Substitutions in a nanobody designed against a TlpA family protein disulfide reductase

Target, a TlpA family protein disulfide reductase from Sphingobacteriaceae (possibly a single domain): MELSAQNLHSYKLITTKNDTLSRANLEEKIVLLNFWFIGCYPCMKEIPELNKIALSYKDRIMFIAISKDNSKEQINYFIKKFPFLFTQVLPNEELSKSLEITLYPTNILFNKDGKVVFKAEGYTENNLDSLKREIEKLIK

Starting binder, a 113-residue nanobody: EVQLVESGGGVVQPGGSLRLSCVASRIVSISGAMAWYRQTPGNQRDWLATILRNGMTLYADSVKGRFTVSRDNAKNTVYLQMNSLRPEDTALYYCRDDENSYWGQGTLVTVSS

Predicted starting complex, target first:
Amino acid sequence: MELSAQNLHSYKLITTKNDTLSRANLEEKIVLLNFWFIGCYPCMKEIPELNKIALSYKDRIMFIAISKDNSKEQINYFIKKFPFLFTQVLPNEELSKSLEITLYPTNILFNKDGKVVFKAEGYTENNLDSLKREIEKLIK
Amino acid sequence: EVQLVESGGGVVQPGGSLRLSCVASRIVSISGAMAWYRQTPGNQRDWLATILRNGMTLYADSVKGRFTVSRDNAKNTVYLQMNSLRPEDTALYYCRDDENSYWGQGTLVTVSS
Repeated sequence: MELSAQNLHSYKLITTKNDTLSRANLEEKIVLLNFWFIGCYPCMKEIPELNKIALSYKDRIMFIAISKDNSKEQINYFIKKFPFLFTQVLPNEELSKSLEITLYPTNILFNKDGKVVFKAEGYTENNLDSLKREIEKLIK
Repeated sequence: EVQLVESGGGVVQPGGSLRLSCVASRIVSISGAMAWYRQTPGNQRDWLATILRNGMTLYADSVKGRFTVSRDNAKNTVYLQMNSLRPEDTALYYCRDDENSYWGQGTLVTVSS
């Protein structure tokens, strides 16, 4: 398997604000991708903890949430009622398939080269603790 | 298997009201994310409203203030109360289990004088 097929920098991500995130935006950054959808109960339970992580590592990590299948309109109304501090990205089927996303939530941590260094499926306290530990390894 | 059955559609004059129902036809409770959509011929289905297990509701701008989504978990039913109906609300209305991606068959609403 070529590492380039799983390299984040090769993808074009469209935000809910209609901005594009591509190689120029993503290179040389540590990125956390969160895969979720509106009504995913474990996703919603973890979001407050993810917000705390986003605040703790502000300016050190790029935090991106990618919806499974929600529209921009649905996401925008959800965020107004339920704060989610990650950058909101519209569904990207090609990326989801490449990363083999089958469970929600899934959190994937990418290093500055755009390569996967950690993947956690499902909401557990252990998964969040492991995520924090992996983040610390990368920012040293 | 979960089947969703919509009802309550019909013909109504502009300014009128209708209440749509969506019932799960199996013993399985309606999921934590239920939504209403509508479709006119030649167009994609438009999202209208969502109701979550905790009672949180979301509305599209086109129906906010006129439509109300609610749920009765004991009856395995989701409702869409539609007030101040307009000719442009004429459509086939679908209930969807957004958590599990199941669609109902739809119920037709026609708003005409």

The target site combined a helical surface (Glu73, Gln74, Tyr77, Phe78, Lys81) and neighbouring Phe82 with loop residues Phe37 to Gly39, Lys68 and Asp69, and with Tyr41 on another helix. Initially, the binder's CDR2 loop covered much of the nonpolar surface, its framework met target Glu73 and Gln74, and its Arg96 formed a salt bridge with target Asp69. All structures and binding outcomes were computed, not measured. Numbering is sequential along each chain and follows no antibody scheme.

The first mutant combined p.Leu52Phe and p.Leu58Glu in CDR2, where Leu52 had rested against target Met44, and Leu58 against target Ile38, Tyr77 and Phe78. The pair pushed predicted binding far below that of the parent sequence, meaning the best design so far, and was discarded. No reliable binding orientation emerged. Placing a charge among nonpolar side chains may have been costly, but the two effects could not be separated.

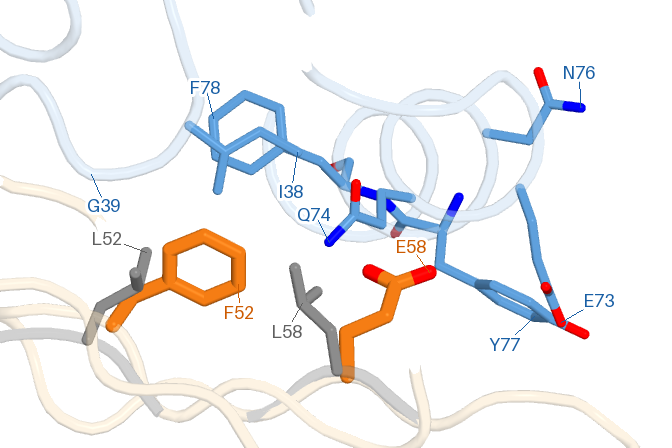
Substitutions p.Leu52Phe and p.Leu58Glu are overlaid on the earlier design's pose, with old side chains gray, new ones orange, and target residues including Ile38, Tyr77 and Phe78 blue. These views use one predicted model apiece and draw its polar contacts as dashes; some don't hold up in repeat predictions, and the text doesn't count them.

The substitution p.Asn54Tyr replaced a CDR2 residue that only grazed target Met44. The computed verdict was a severely impaired binder, and Asn54 stayed. The mutant could not be placed confidently on the target, perhaps because the larger ring did not fit at this edge of the interface.

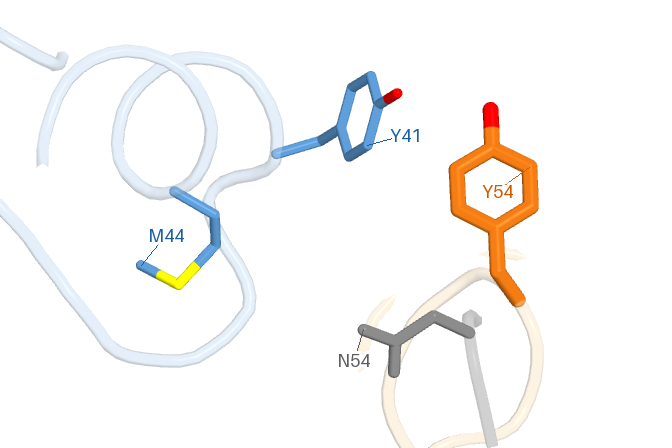
Binder p.Asn54Tyr is shown with target Tyr41 and Met44.

Binding was next evaluated for p.Leu58Asn, at the leucine lying against target Ile38, Tyr77 and Phe78. The change greatly hurt predicted binding and was dropped. The geometry of the complex became uncertain. A short polar amide was probably a poor replacement for leucine on this hydrophobic patch.

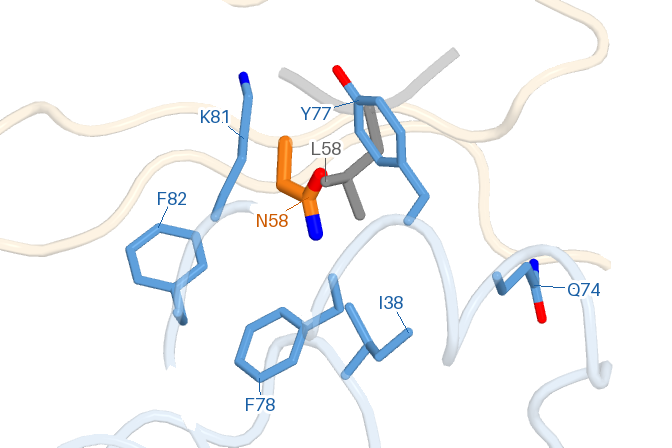
Binder p.Leu58Asn is shown with target residues including Ile38, Tyr77 and Phe78.

Another mutant paired p.Leu58Met, at the same patch, with p.Glu99Gln in CDR3, where the glutamate had lain against target Phe37. Modelled binding was better than that of the parent sequence, and both substitutions were carried forward. Met58 kept the leucine's partners and also reached target Gln74. Gln99 only brushed target Phe37, Gly39 and Tyr41, and binder Leu52 lost its packing against target Met44. Methionine's longer, flexible chain may have fitted the patch better, although this mutant alone could not assign the credit.

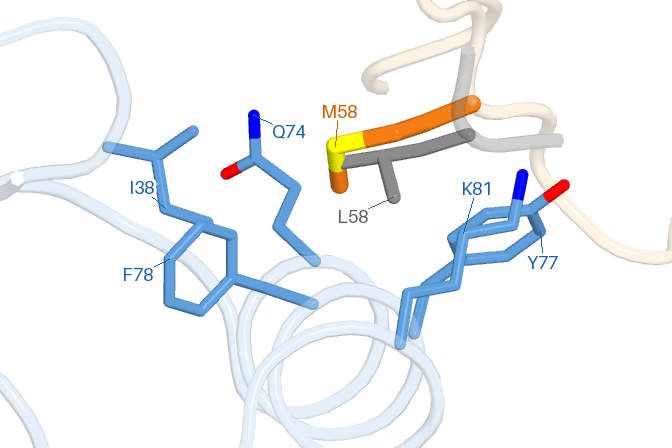
Binder p.Leu58Met is shown with target Ile38, Gln74, Tyr77, Phe78 and Lys81.

In CDR3, p.Asp98Glu lengthened a residue in marginal contact with target Phe37 and Ile38. In a word, the prediction was better, and Glu98 entered the parent sequence. Its contacts remained light but extended to target Gln74, while binder Gln99 gained a hydrogen bond to the backbone of target Tyr41. Since the charge was unchanged, the benefit probably came from added reach or a shift in the loop.

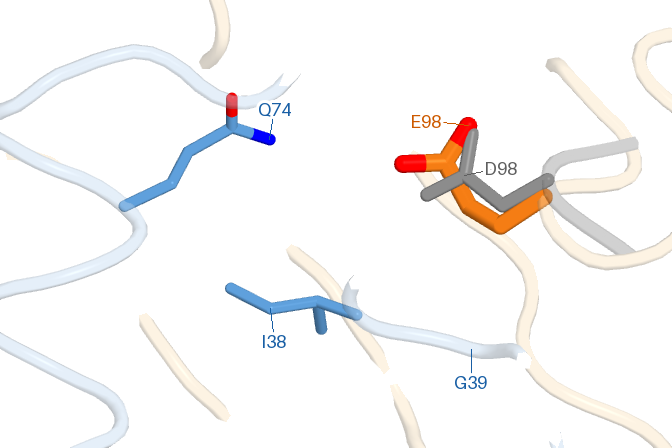
Binder p.Asp98Glu is shown with target Ile38, Gly39 and Gln74.

The substitution p.Arg53Asp reversed the charge of a CDR2 residue resting on target Tyr41. This mutant was predicted to underperform the parent sequence by a wide margin and was set aside. Asp53 still lay against Tyr41, so the contacts did not explain the loss. Arginine's long, cationic side chain may suit an aromatic ring better than a short carboxylate does.

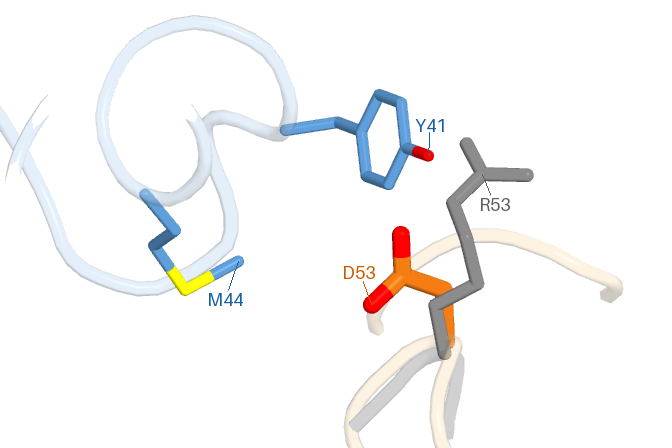
Binder p.Arg53Asp is shown with target Tyr41 and Met44.

With p.Met58Tyr, an aromatic residue replaced the methionine nestled among target Ile38, Gln74, Tyr77 and Phe78. This drove expected binding sharply downward, and Met58 was retained. No dependable model of the complex resulted. The patch seemed to constrain shape as well as polarity, with little room for a rigid ring.

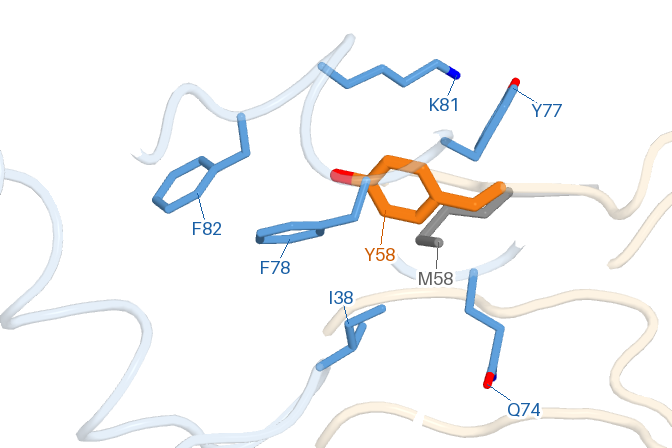
Binder p.Met58Tyr is shown with target residues including Ile38, Gln74, Tyr77 and Phe78.

The p.Gln99Asn mutant shortened the binder side chain that hydrogen-bonded to the backbone of target Tyr41. It was judged an equivalent binder in the prediction, and Gln99 remained. Asn99 bonded to the backbone of target Gly39 instead, suggesting that either amide could find a partner along this stretch.

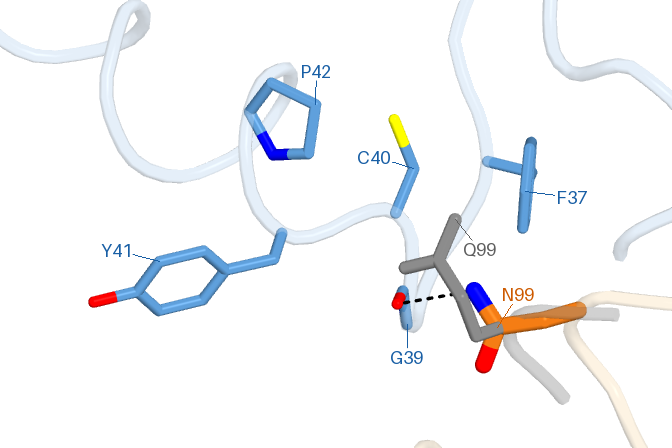
Binder p.Gln99Asn is shown with target residues including Phe37, Gly39 and Tyr41.

Binding was then evaluated for p.Asn54Glu, at an asparagine that by now lightly touched target Phe82. The substitution helped predicted binding and was adopted. Glu54 made only glancing contact with target Tyr41, and binder Gln99 lost its hydrogen bond to that residue's backbone. These contacts did not account for the gain, though a longer-range electrostatic effect was possible.

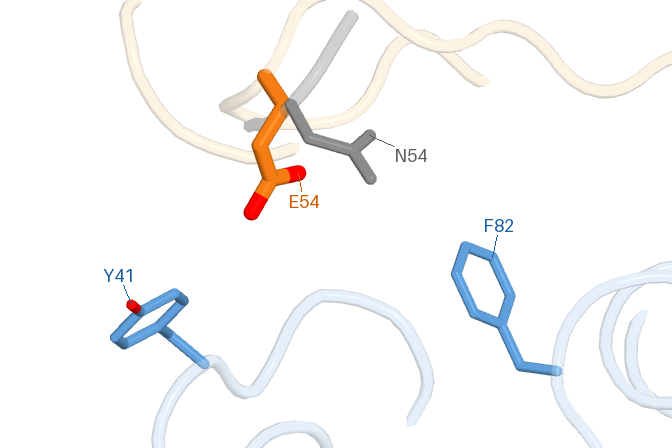
Binder p.Asn54Glu is shown with target Tyr41 and Phe82.

The reversion p.Met58Leu restored the original residue where methionine was contacting target Ile38, Tyr77 and Phe78. Computed binding was far worse than that of the parent sequence, which kept Met58. Leu58 met target Phe78 and Lys81, no longer packing against Ile38 or Tyr77. Elsewhere, binder Leu52 settled against target Phe78, the binder's Thr57 backbone hydrogen-bonded to target Lys81, and binder Asp61 did so to target Tyr77. These additions apparently reflected a less favorable seating of the nanobody. The single change showed that methionine itself mattered in this background, probably through its unbranched reach.

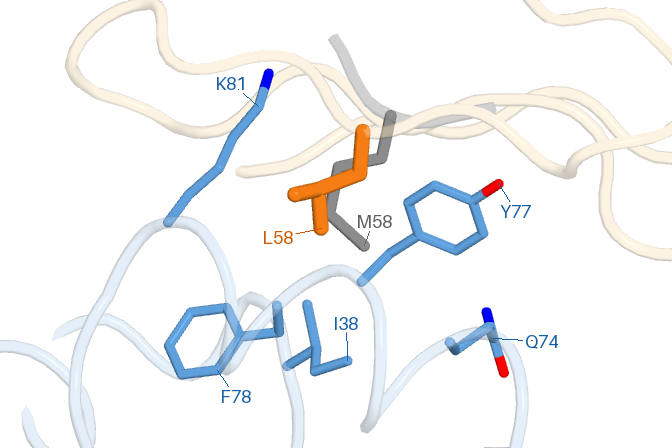
Binder p.Met58Leu is shown with target Ile38, Gln74, Tyr77, Phe78 and Lys81.

The substitution p.Arg53His put an imidazole ring where arginine lay against target Tyr41. The predicted result was, in short, much worse, and the change was rejected. His53 preserved the Tyr41 contact, as aspartate had. Together, the two mutants suggested that touching the ring was insufficient and that arginine's length or positive charge was needed.

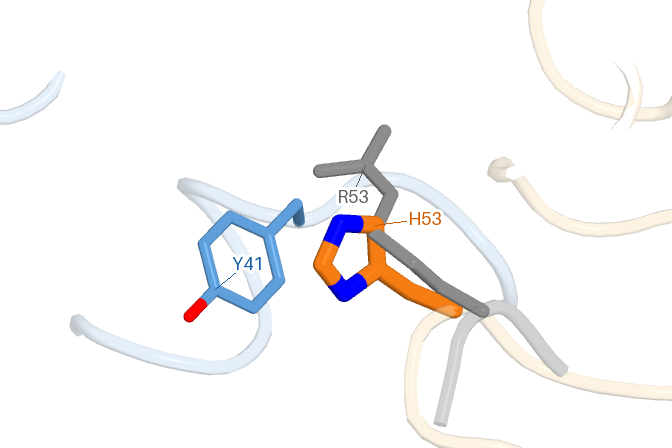
Binder p.Arg53His is shown with target Tyr41.

At the adjacent binder position, p.Glu54Arg reversed the charge of a residue skimming target Tyr41. The mutant underperformed the parent sequence in modelled binding, so Glu54 stayed. Arg54 found no consistent partner on the target. Glutamate's advantage over asparagine and arginine was compatible with a preference for negative charge, perhaps because of nearby binder Arg53 or target Lys81.

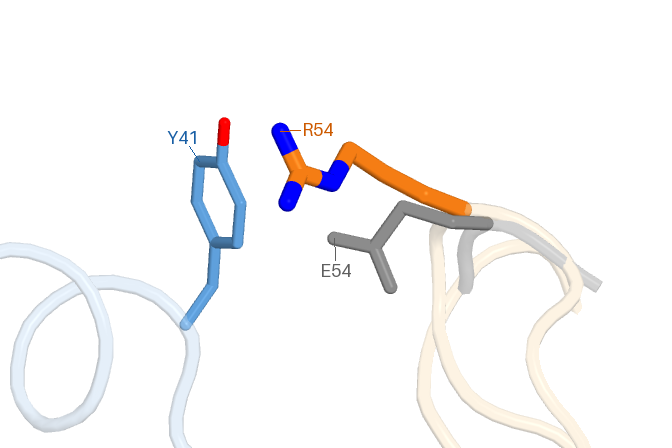
Binder p.Glu54Arg is shown with target Tyr41.

In CDR1, p.Ala33Tyr enlarged a residue that had scarcely reached target Gly39. It sent predicted binding steeply downward and was not kept. Tyr33 pressed against target Phe37 and Gly39 and hydrogen-bonded to target Asn70. Binder Met56 also gained contact with target Phe78, and the binder's Thr57 backbone bonded to target Lys81. However, binder Arg53 lost its packing with target Tyr41, and binder Arg96 its salt bridge with target Asp69. The bulky ring probably made its contacts by displacing more valuable ones.

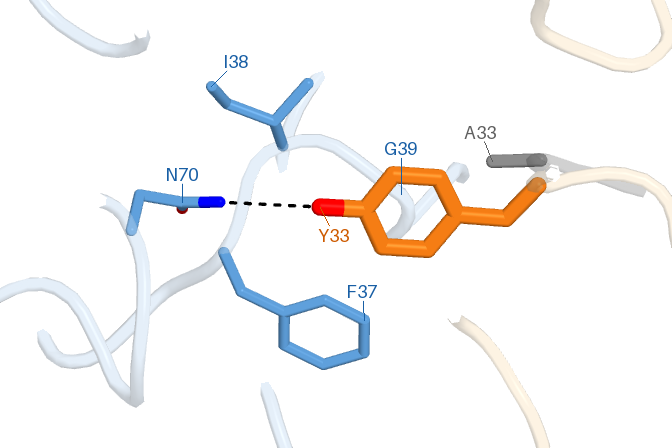
Binder p.Ala33Tyr is shown with target Phe37, Ile38, Gly39 and Asn70.

The p.Met56Val mutant shortened a CDR2 side chain lying against target Lys81 and Phe82. The computed verdict was a comparable binder, and the parent sequence was unchanged. Val56 held the same partners, suggesting that a smaller hydrophobic residue was enough to maintain this contact.

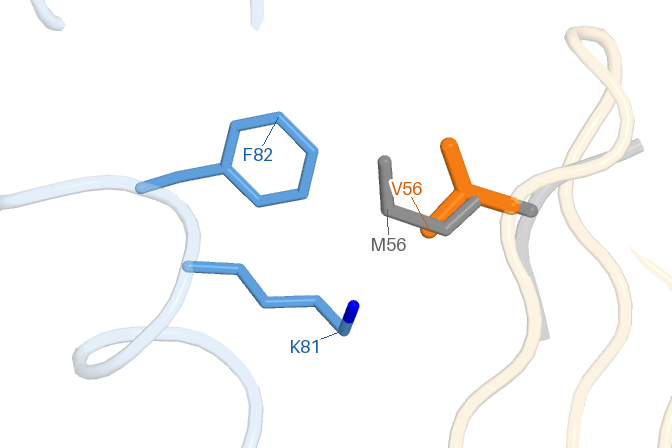
Binder p.Met56Val is shown with target Lys81 and Phe82.

Binding was also evaluated for p.Met56Phe, replacing the same methionine beside target Lys81 and Phe82. This improved predicted binding and was carried forward. Phe56 retained those contacts and added target Tyr77. Its broad ring probably spanned the aromatic surface more fully than methionine or valine could.

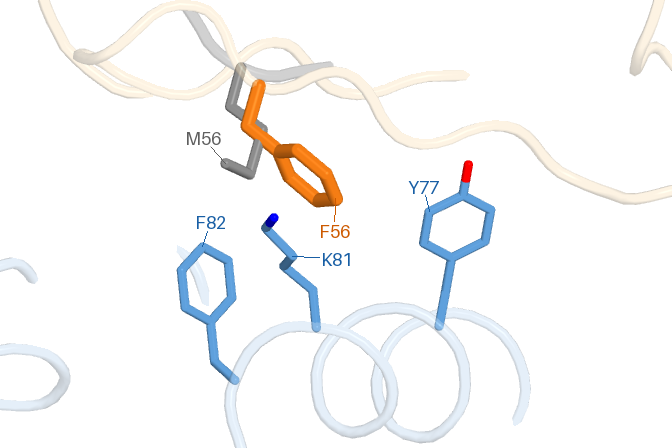
Binder p.Met56Phe is shown with target Tyr77, Lys81 and Phe82.

The substitutions p.Leu52Ile and p.Thr57Val were made together in CDR2. Leu52 had only faint contacts with target Ile38, Tyr41, Phe78 and Phe82, as did Thr57 with target Tyr77. Expected binding was much poorer than that of the parent sequence, and neither was retained. Ile52 packed against target Ile38, Met44 and Phe78, the Val57 backbone hydrogen-bonded to target Lys81, and binder Phe56 reached target Phe78. Meanwhile, binder Tyr37 lost its hydrogen bond to target Gln74, and binder Arg53 lost both its packing and its backbone hydrogen bond with target Tyr41. Closer local packing may have pulled the binder off these anchors, but neither substitution could be blamed individually.

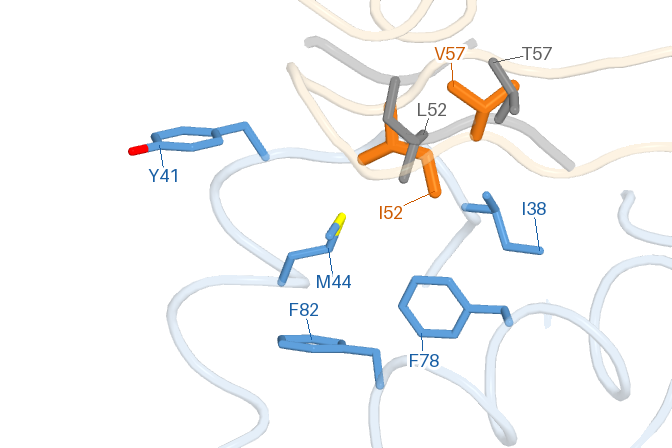
Binder p.Leu52Ile and p.Thr57Val are shown with target Ile38, Tyr41, Met44, Phe78 and Phe82.

The substitution p.Glu98Gly removed a CDR3 side chain in light contact with target Phe37, Ile38 and Gln74. Put briefly, the prediction was far worse, and Glu98 stayed. Gly98 grazed target Phe37 and Lys68, and the backbone hydrogen bond from binder Arg53 to target Tyr41 disappeared. Glutamate may have helped position the loops in a way that shorter aspartate and flexible glycine could not match.

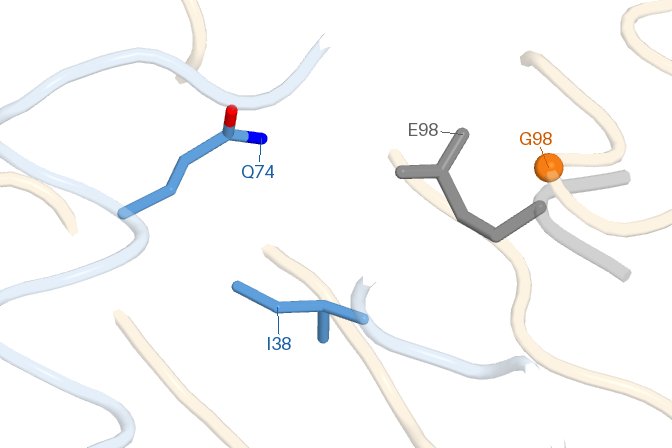
Binder p.Glu98Gly is shown with target Ile38 and Gln74.

The substitution p.Tyr59Asp replaced a CDR2 ring that just reached target Tyr77. The mutant was predicted to roughly match the parent sequence and was not adopted. Asp59 formed a hydrogen bond to Tyr77, whose benefit may have been offset by the cost of stripping water from the carboxylate.

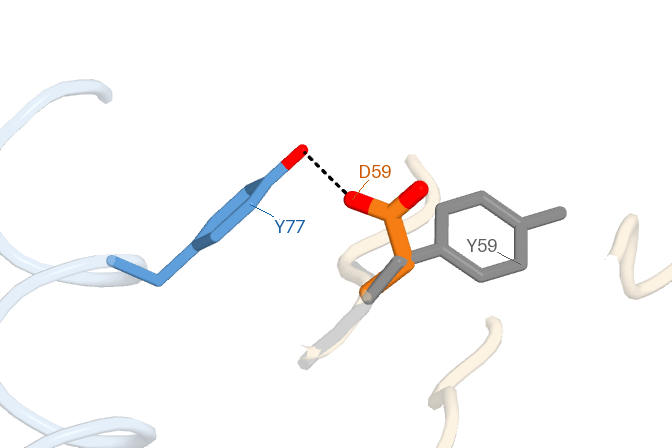
Binder p.Tyr59Asp is shown with target Tyr77.

The best design overall carried p.Asn54Glu, p.Met56Phe, p.Leu58Met, p.Asp98Glu and p.Glu99Gln. Its predicted binding was far better than that of the starting nanobody, and its interface was modelled with confidence.

Final binder: EVQLVESGGGVVQPGGSLRLSCVASRIVSISGAMAWYRQTPGNQRDWLATILREGFTMYADSVKGRFTVSRDNAKNTVYLQMNSLRPEDTALYYCRDEQNSYWGQGTLVTVSS

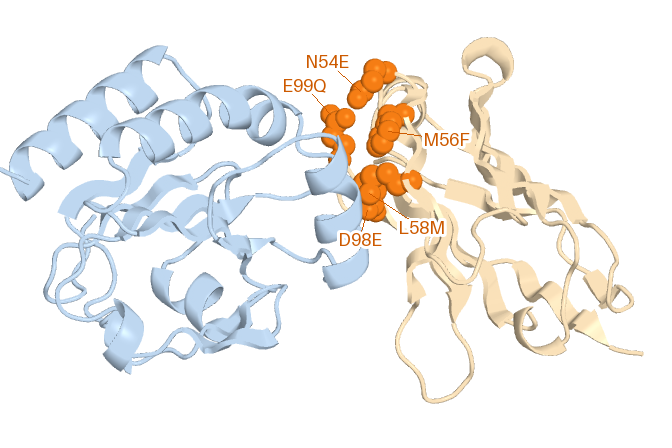
The whole final complex is shown with the target pale blue, the binder pale orange, and side chains that differ from the start as orange spheres.

Against this target, the predictions favored a binder with well-fitted hydrophobic residues on the helical surface: flexible methionine at position 58 against target Gln74, Tyr77 and Phe78, and phenylalanine at 56 across target Tyr77, Lys81 and Phe82. They also favored arginine at binder position 53 and a small alanine at 33, both of which lay against target Tyr41 in the final model. Glutamate was preferred at binder positions 54 and 98 despite little direct contact, while either amide served at 99.

Several unvaried binder residues carried the rest of the modelled interface. Tyr37 hydrogen-bonded to target Gln74, Trp47 covered target Glu73 and Gln74, Arg96 paired with target Asp69, and Ser101 hydrogen-bonded to target Lys68. Binder Asp61 made a backbone hydrogen bond to target Glu73, although this brought like charges close together.

The predictions argued against polar or aromatic residues at binder position 58, or a return to leucine there. They also disfavored aspartate or histidine at 53, tyrosine or arginine at 54, tyrosine at 33, glycine at 98, and both paired changes involving Leu52. Added contacts were a poor trade when they came at the expense of the binder's hold on target Tyr41, Asp69 or Gln74.